Design review of a nanobody against a Methanomassiliicoccales C-GCAxxG-C-C family protein

Target sequence: MLSEKDVDRLFDMGFDCSQIVFGEFAERFGLKKEDAYRIAGCFGIGMAQDGVCGAVSGGMMALGLAFGNDAPGDLSKKDALFKMRDELVKEFKIRNADVNCPELLGQKIYTLEDLMLTRPTGIYKDCPKYCIDVIEIVEKMLH

Starting nanobody: DVQLVESGGGLVQPGGSLRLSCAASESLLGIFFMAWYRQGPGEQRELVAVIALDGTAAYADSVKGRFTISRDNAKNMVYLLMSNLRPEDTAVYYCNRTYNGPWGQGTQVTVSS

This is the structural model for those sequences.
Amino acid sequence: MLSEKDVDRLFDMGFDCSQIVFGEFAERFGLKKEDAYRIAGCFGIGMAQDGVCGAVSGGMMALGLAFGNDAPGDLSKKDALFKMRDELVKEFKIRNADVNCPELLGQKIYTLEDLMLTRPTGIYKDCPKYCIDVIEIVEKMLH
Amino acid sequence: DVQLVESGGGLVQPGGSLRLSCAASESLLGIFFMAWYRQGPGEQRELVAVIALDGTAAYADSVKGRFTISRDNAKNMVYLLMSNLRPEDTAVYYCNRTYNGPWGQGTQVTVSS
């Protein structure tokens, strides 16, 4: 399993939390890691809408890949997926108090320029922890 | 991990120009973001400019239009071209990929009338 230092290295390579978290589960379920990165690419940093932490959205994508309904009318599978999503959010909030990116970072990030100017600062110091927390929570659900 | 050596500082008059250099001990191709920071007397270190691997750059408001960051990945060099320098640009300048270090010695820029 990735360490916080490994996650920091991936940030230095230009990946965001959603790409890192989703990418950890992708190949286990038949999706190339590079394709997971591309799919997750717009979901980091609260999707630029003051939204959910990229780590959490990456975990939601992993749950969808592993358990998501993929046939017409399979509402029982969709219900089970929604319960897993809600459990992920609940467990993340227990560990980290919030799920929204601006609340976790202490400022709002919208553009690539914002990201570039803030990434080499200290506001993302806990983002590796958020990624690891989500990975652990999803791993527990897979077992 | 990466050793970084800053150079090119000096004493310059207001309105003058300087080009700072940062030599890296290992390949920059594995380092997506490189940045210049500065620390004035009694101040905290602050970000000045950042450049991505593909050359996309962003600047602090205080230096936009006056400073240009660039990188030469083949030579493992990062540069800061400073133009129209002002007394408030006086600082020790550092390059780094993270805010938390490790930091080099930096290079002193003094803008004095």

The site spans two stretches of the target, Phe11 to Gly14 and Leu112 to Gly122, each running from helix into loop. Numbering is sequential along each chain, not an antibody scheme, and all residues discussed from 30 to 99 are the binder's. The structures and every effect on binding are computational judgments from a structure prediction model, not measurements.

The first mutant changes valine 50 to isoleucine and tyrosine 99 to phenylalanine. Val50, in CDR2, touches the target's Met116 and Leu117, while Tyr99, in CDR3, touches Thr121 and shares a backbone hydrogen bond with Pro120. It ranks level with the start, which remains the running best. Both new side chains meet Pro120, but the bond from position 99 and two other hydrogen bonds vanish, with surprisingly little effect.

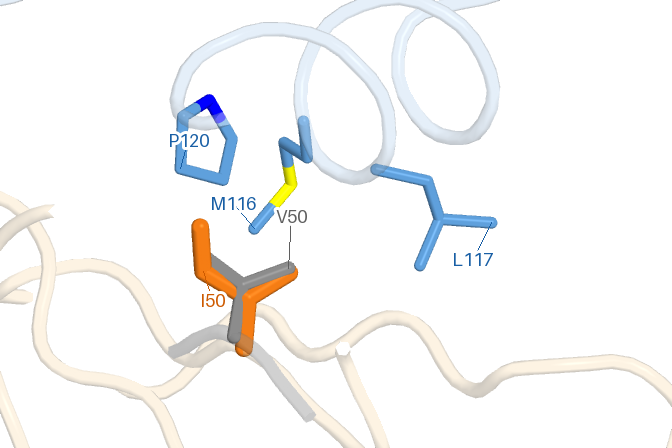
Valine 50 to isoleucine beside Met116, Leu117 and Pro120, with the old side chain gray, the new one orange and target residues blue. Each close-up shows one of several predicted models, with close polar atoms joined by dashes; only those that persist from model to model count as bonds in the text.

Next come phenylalanine 33 to leucine, in CDR1 against the target's Met116 and Arg119, and threonine 56 to arginine, in CDR2 against Met116. The pair is predicted to improve binding and becomes the running best. Leu33 keeps both partners, Arg56 adds Leu112, and Val50 gains Pro120, though binder Lys64 loses its salt bridge to Glu113. Closer packing may explain the gain, but neither substitution can be credited alone.

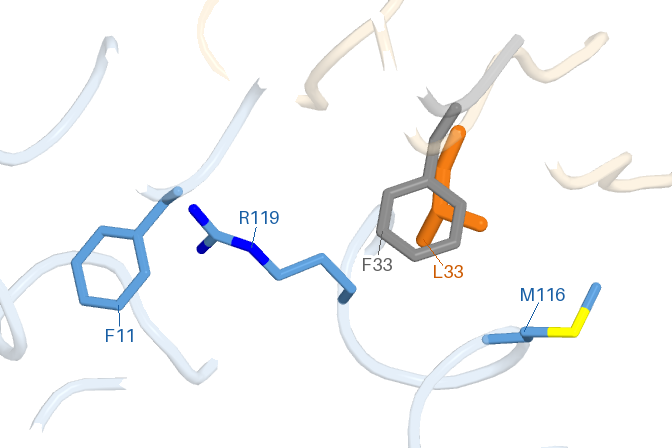
Phenylalanine 33 to leucine near target Phe11, Met116 and Arg119.

Leucine 33 to isoleucine is then paired with tyrosine 99 to phenylalanine, at positions touching Met116 and Arg119, and Pro120 to Gly122, respectively. This mutant ranks far lower, and the model cannot place it reliably. Since Phe99 was tolerated earlier, isoleucine's branch near the backbone is the likelier problem.

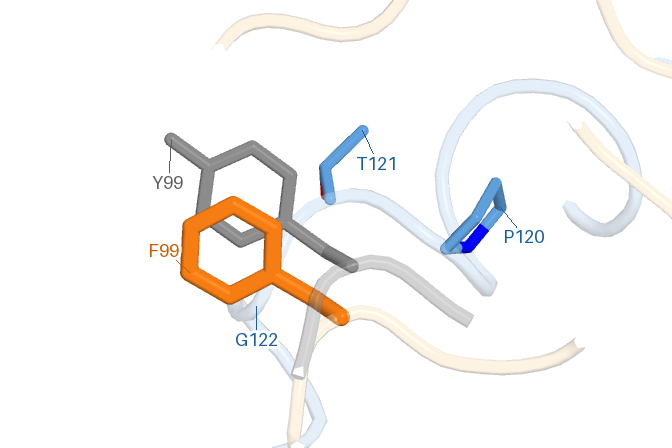
Tyrosine 99 to phenylalanine by target Pro120, Thr121 and Gly122.

Glycine 30 to leucine alters a CDR1 residue that only grazes the target's Asp12 and Met13, and isoleucine 51 to valine alters one with no lasting contact. The mutant ranks higher, and both substitutions carry forward. Leu30 now rests against Met13, a plausible hydrophobic gain, although an indirect effect of Val51 cannot be excluded.

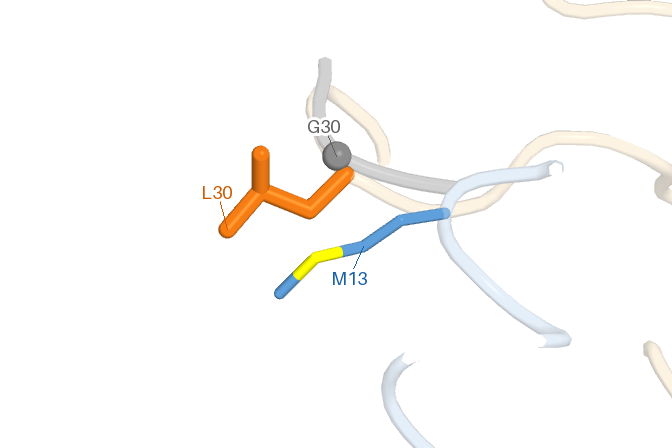
Glycine 30 to leucine beside target Met13.

Another mutant returns leucine 33 to phenylalanine, by Met116 and Arg119, and changes valine 50 to isoleucine, by Met116, Leu117 and Pro120. By the model, it is much less likely to bind. Ile50 loses Leu117, and the binder's Leu30, Ile31 and Ala35 lose Met13, Asp12 and Pro120, respectively. The extra bulk may unseat CDR1, though the first mutant carried both residues without penalty, so context seems to matter.

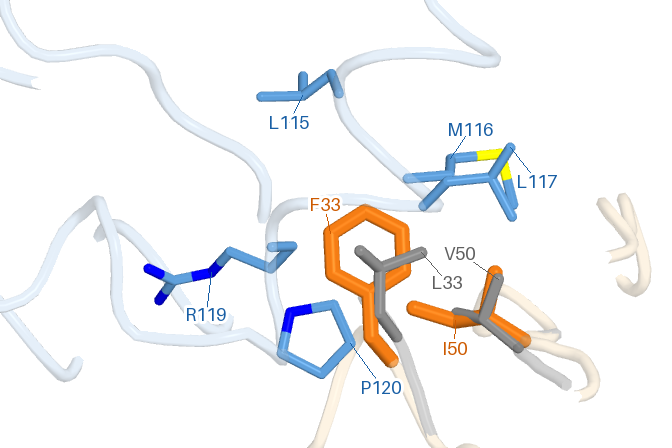
Leucine 33 to phenylalanine and valine 50 to isoleucine near target Met116, Leu117, Arg119 and Pro120.

Phenylalanine 32 to glutamine comes with alanine 57 to isoleucine. Phe32 touches the target's Met13 and Gly14 and shares a backbone hydrogen bond with Asp12, whereas Ala57 just brushes Met116. The result ranks lower. Gln32 keeps the bond but loses Met13, and Ile57 adds nothing, suggesting that a polar amide replaces the ring poorly.

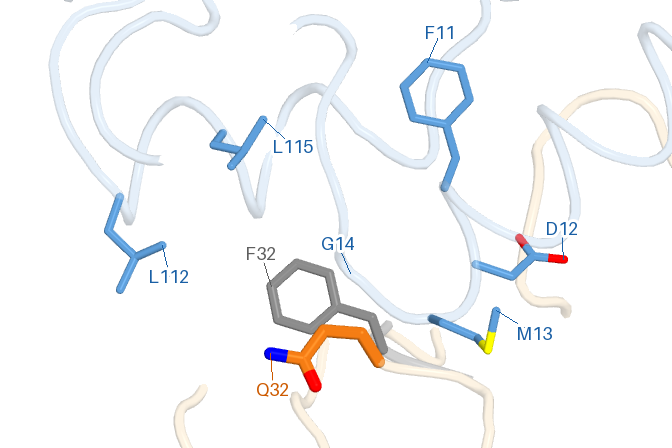
Phenylalanine 32 to glutamine near target Asp12, Met13 and Gly14.

In CDR2, alanine 57 to lysine and alanine 58 to isoleucine replace residues that skim Met116 and touch Leu117, respectively. Together they are predicted to impair binding. Lys57 finds no stable partner. Ile58 adds Glu113 and Met116, but Val50 loses Leu117 and Arg56 loses Leu112, as though the larger side chain props its neighbors away.

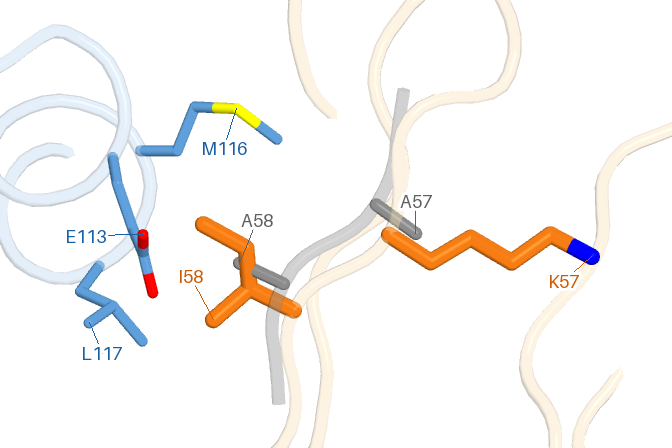
Alanine 58 to isoleucine and alanine 57 to lysine by target Glu113, Met116 and Leu117.

Leucine 33 to glutamate and tyrosine 99 to aspartate put acids at the positions facing Met116 and Arg119, and the Pro120 loop. The ranking falls steeply, with no dependable binding arrangement. Burying a carboxylate against Met116 could cost more than nearby Arg119 repays, but this mutant cannot separate the two substitutions.

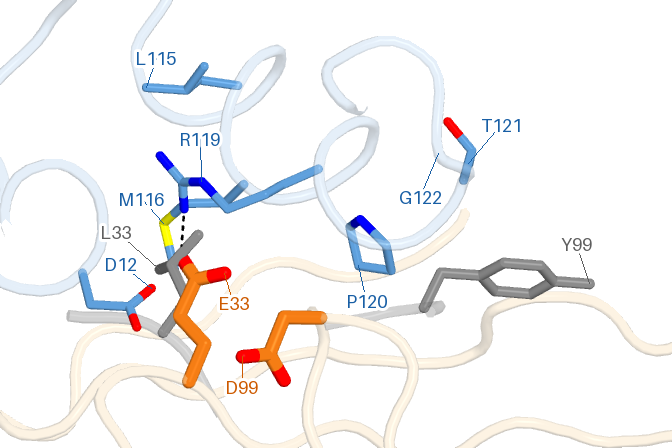
Leucine 33 to glutamate and tyrosine 99 to aspartate near target Met116, Arg119, Pro120 and Thr121.

Leucine 33 to valine, again by Met116 and Arg119, is combined with threonine 98 to arginine, in CDR3 at the fringe of Asp12 and Pro120. The model finds this mutant less likely to bind. Arg98 reaches the target's Asp8 and forms a salt bridge with Asp12, but Val33 trades Arg119 for Pro120, and Leu30 and Ile31 lose their contacts. The new charge pair apparently cannot offset the disturbed packing.

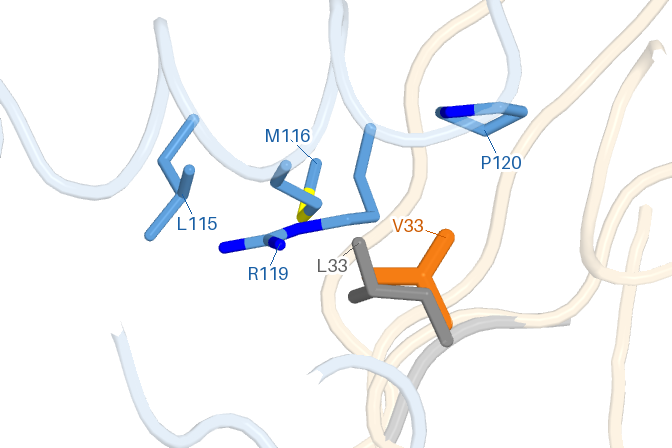
Leucine 33 to valine near target Leu115, Met116, Arg119 and Pro120.

The next substitutions are phenylalanine 32 to tryptophan, along Asp12 to Gly14, and arginine 97 to lysine, in a CDR3 salt bridge with Asp12. The mutant ranks higher and takes over as the running best. Lys97 preserves the bridge. Trp32 keeps the old contacts, adds a hydrogen bond to the backbone of Phe11, and reaches Leu112, Leu115 and Met116. Its larger ring, spanning both stretches of the site, is the probable source of the gain, though it is not tested alone.

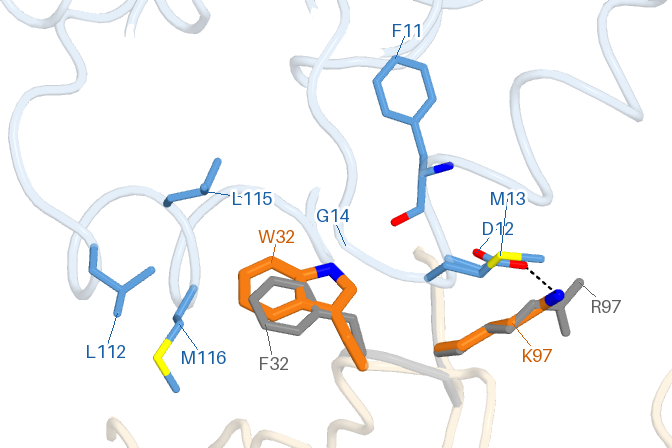
Phenylalanine 32 to tryptophan and arginine 97 to lysine with target Phe11 to Gly14, Leu112, Leu115 and Met116.

Tryptophan 32 to serine alters that spanning residue, while arginine 56 to valine alters a contact with Met116. Predicted binding is greatly impaired. Val56 still touches Met116, but Ser32 retains only Met13 and the backbone bond to Asp12. Serine probably leaves empty the space the ring filled.

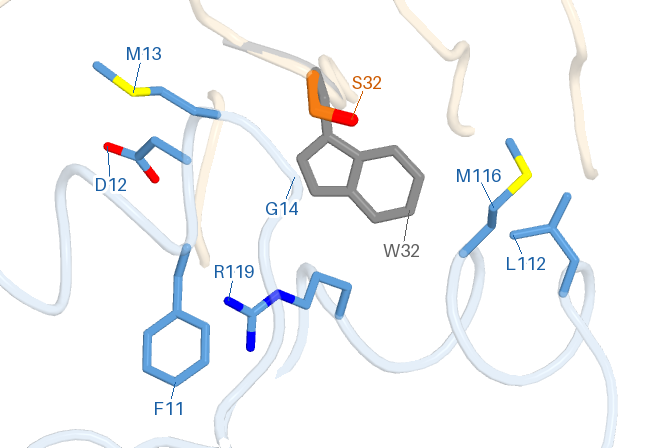
Tryptophan 32 to serine near target Phe11, Asp12, Met13, Leu112 and Met116.

Isoleucine 31 to valine, against Asp12, is tried with leucine 33 to proline, against Met116 and Arg119. This mutant ranks far lower and yields no trustworthy complex. Proline restricts the backbone and may distort CDR1 right beside Trp32.

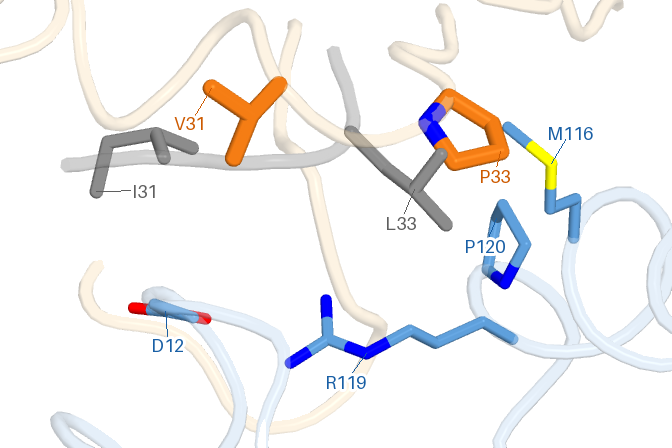
Leucine 33 to proline and isoleucine 31 to valine near target Asp12, Met116 and Arg119.

Isoleucine 31 to alanine and arginine 56 to phenylalanine change the residues touching Asp12 and Met116, respectively. The model judges binding much less likely. Phe56 meets both Leu112 and Met116, yet Ala31 scarcely reaches Asp12, Leu30 loses Met13 and Trp32 loses Met116. Either reduced support from position 31 or crowding by the new ring could loosen CDR1.

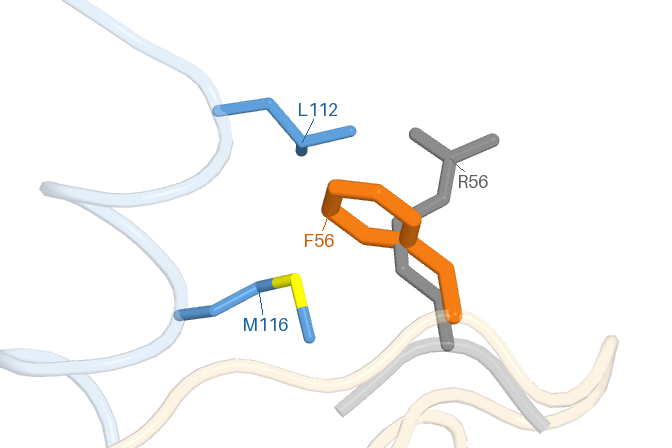
Arginine 56 to phenylalanine beside target Leu112 and Met116.

Alanine 58 to glycine, by Glu113 and Leu117, accompanies tyrosine 99 to arginine, by Pro120 and Thr121. The pair ranks lower. Arg99 keeps the backbone bond and the Thr121 contact, whereas Gly58 only skims the helix and Ile31 loses Asp12. The missing methyl group at 58 is a plausible cause.

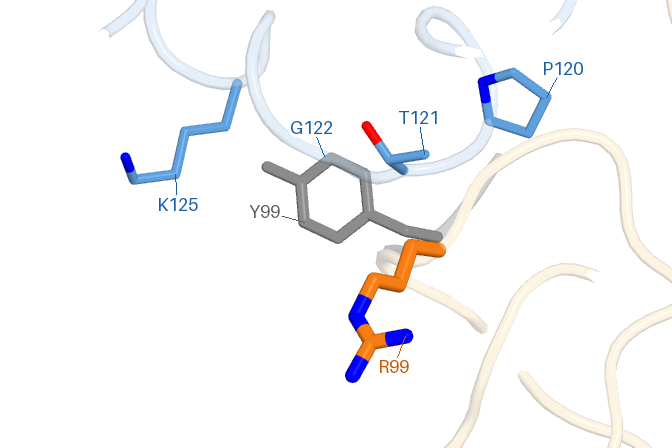
Tyrosine 99 to arginine near target Pro120, Thr121, Gly122 and Lys125.

Alanine 52 to isoleucine, in CDR2 at the edge of Met116, joins tyrosine 99 to aspartate, on the Pro120 loop. Predicted binding is essentially unchanged, and neither is kept. Ile52 settles against Met116 and Asp99 adds a hydrogen bond to the Gly122 backbone, perhaps offsetting contacts lost by Leu30, Ile31 and Trp32. Tolerance of Asp99 here points to Glu33 as the earlier acidic mutant's main problem.

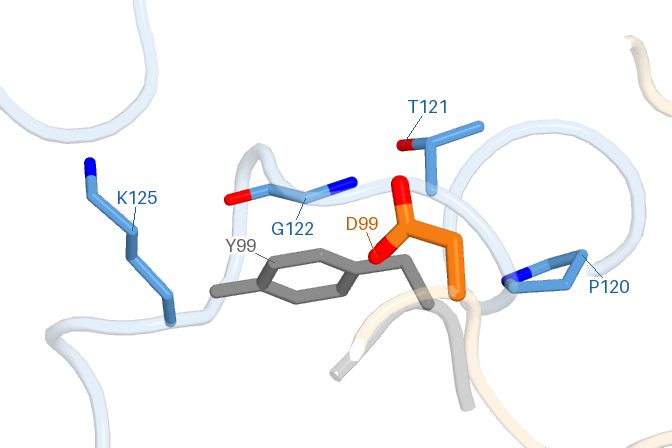
Tyrosine 99 to aspartate near target Pro120, Thr121, Gly122 and Lys125.

Leucine 30 to arginine, against Met13, is paired with tryptophan 32 to leucine, between the two target stretches. The substitutions are predicted to impair binding. Arg30 still touches Met13, but Leu32 keeps only Gly14 and the Asp12 backbone bond. Hydrophobicity alone seems insufficient at 32 without the ring's reach.

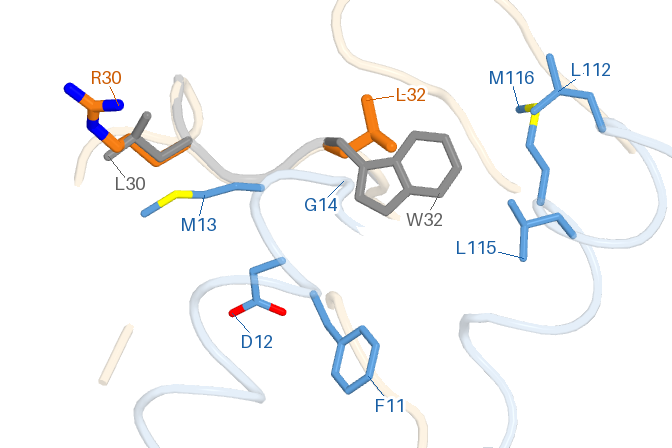
Tryptophan 32 to leucine and leucine 30 to arginine near target Phe11 to Gly14, Leu112 and Met116.

Leucine 30 to lysine and leucine 33 to valine change the contacts with Met13, and with Met116 and Arg119. This mutant ranks far below the running best. Val33 keeps both partners and adds Pro120, but Lys30 makes only glancing contact and Ile31 loses Asp12. A weaker hold on Met13 may contribute, though the contacts do not fully explain so large a drop.

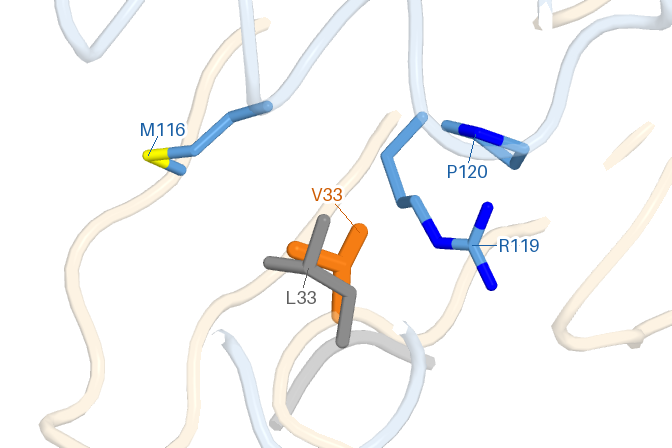
Leucine 33 to valine near target Met116, Arg119 and Pro120.

Tyrosine 59 to glutamine, in CDR2 grazing Leu117, comes with tyrosine 99 to asparagine, at Pro120 and Thr121. The ranking holds about steady, so the running best stands. Both positions keep their contacts, suggesting that neither needs its aromatic ring.

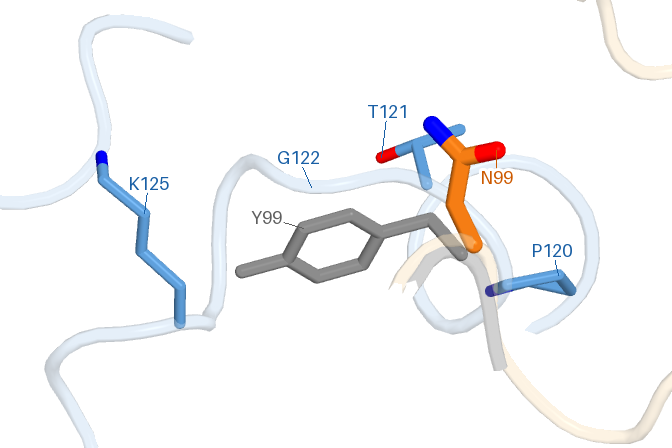
Tyrosine 99 to asparagine near target Pro120, Thr121, Gly122 and Lys125.

The best design overall carries Leu30, Trp32, Leu33, Val51, Arg56 and Lys97. It ranks far higher than the start, and its interface is predicted with confidence.

Final nanobody: DVQLVESGGGLVQPGGSLRLSCAASESLLLIWLMAWYRQGPGEQRELVAVVALDGRAAYADSVKGRFTISRDNAKNMVYLLMSNLRPEDTAVYYCNKTYNGPWGQGTQVTVSS

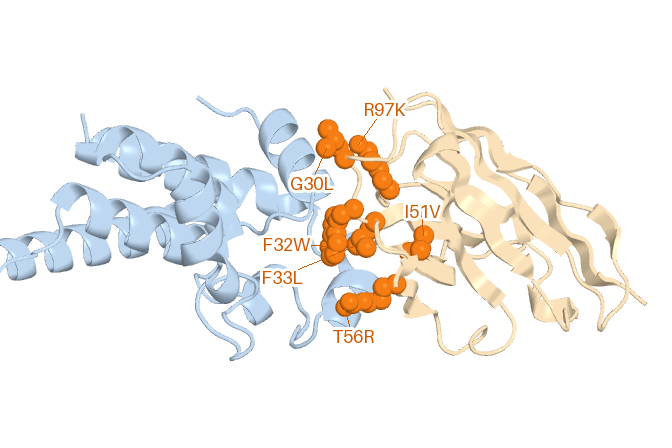
The final complex, with the target pale blue, the binder pale orange and side chains that differ from the start as orange spheres.

Against this target, the predictions favor a CDR1 that bridges both stretches of the site: tryptophan at 32 to bond with the Phe11 backbone and cover Leu112, Leu115 and Met116, leucine at 33 against Met116 and Arg119, leucine at 30 on Met13, and isoleucine at 31 on Asp12. Lys97 supplies a positive charge for Asp12. Compact Val50 and Ala58 suit the surface around Leu117, with Arg56 alongside Met116. The framework's Tyr37 and Leu47 hold Pro120, while position 99 appears to work mainly through its backbone and accepts varied side chains.

The predictions argue against shrinking position 32, replacing Leu33, putting a positive charge at 30, or making 58 either bulky or glycine. Because every mutant changes two residues, these preferences remain inferences. Added contacts that come at the expense of CDR1's hold on Asp12 and Met13 generally bring no predicted gain.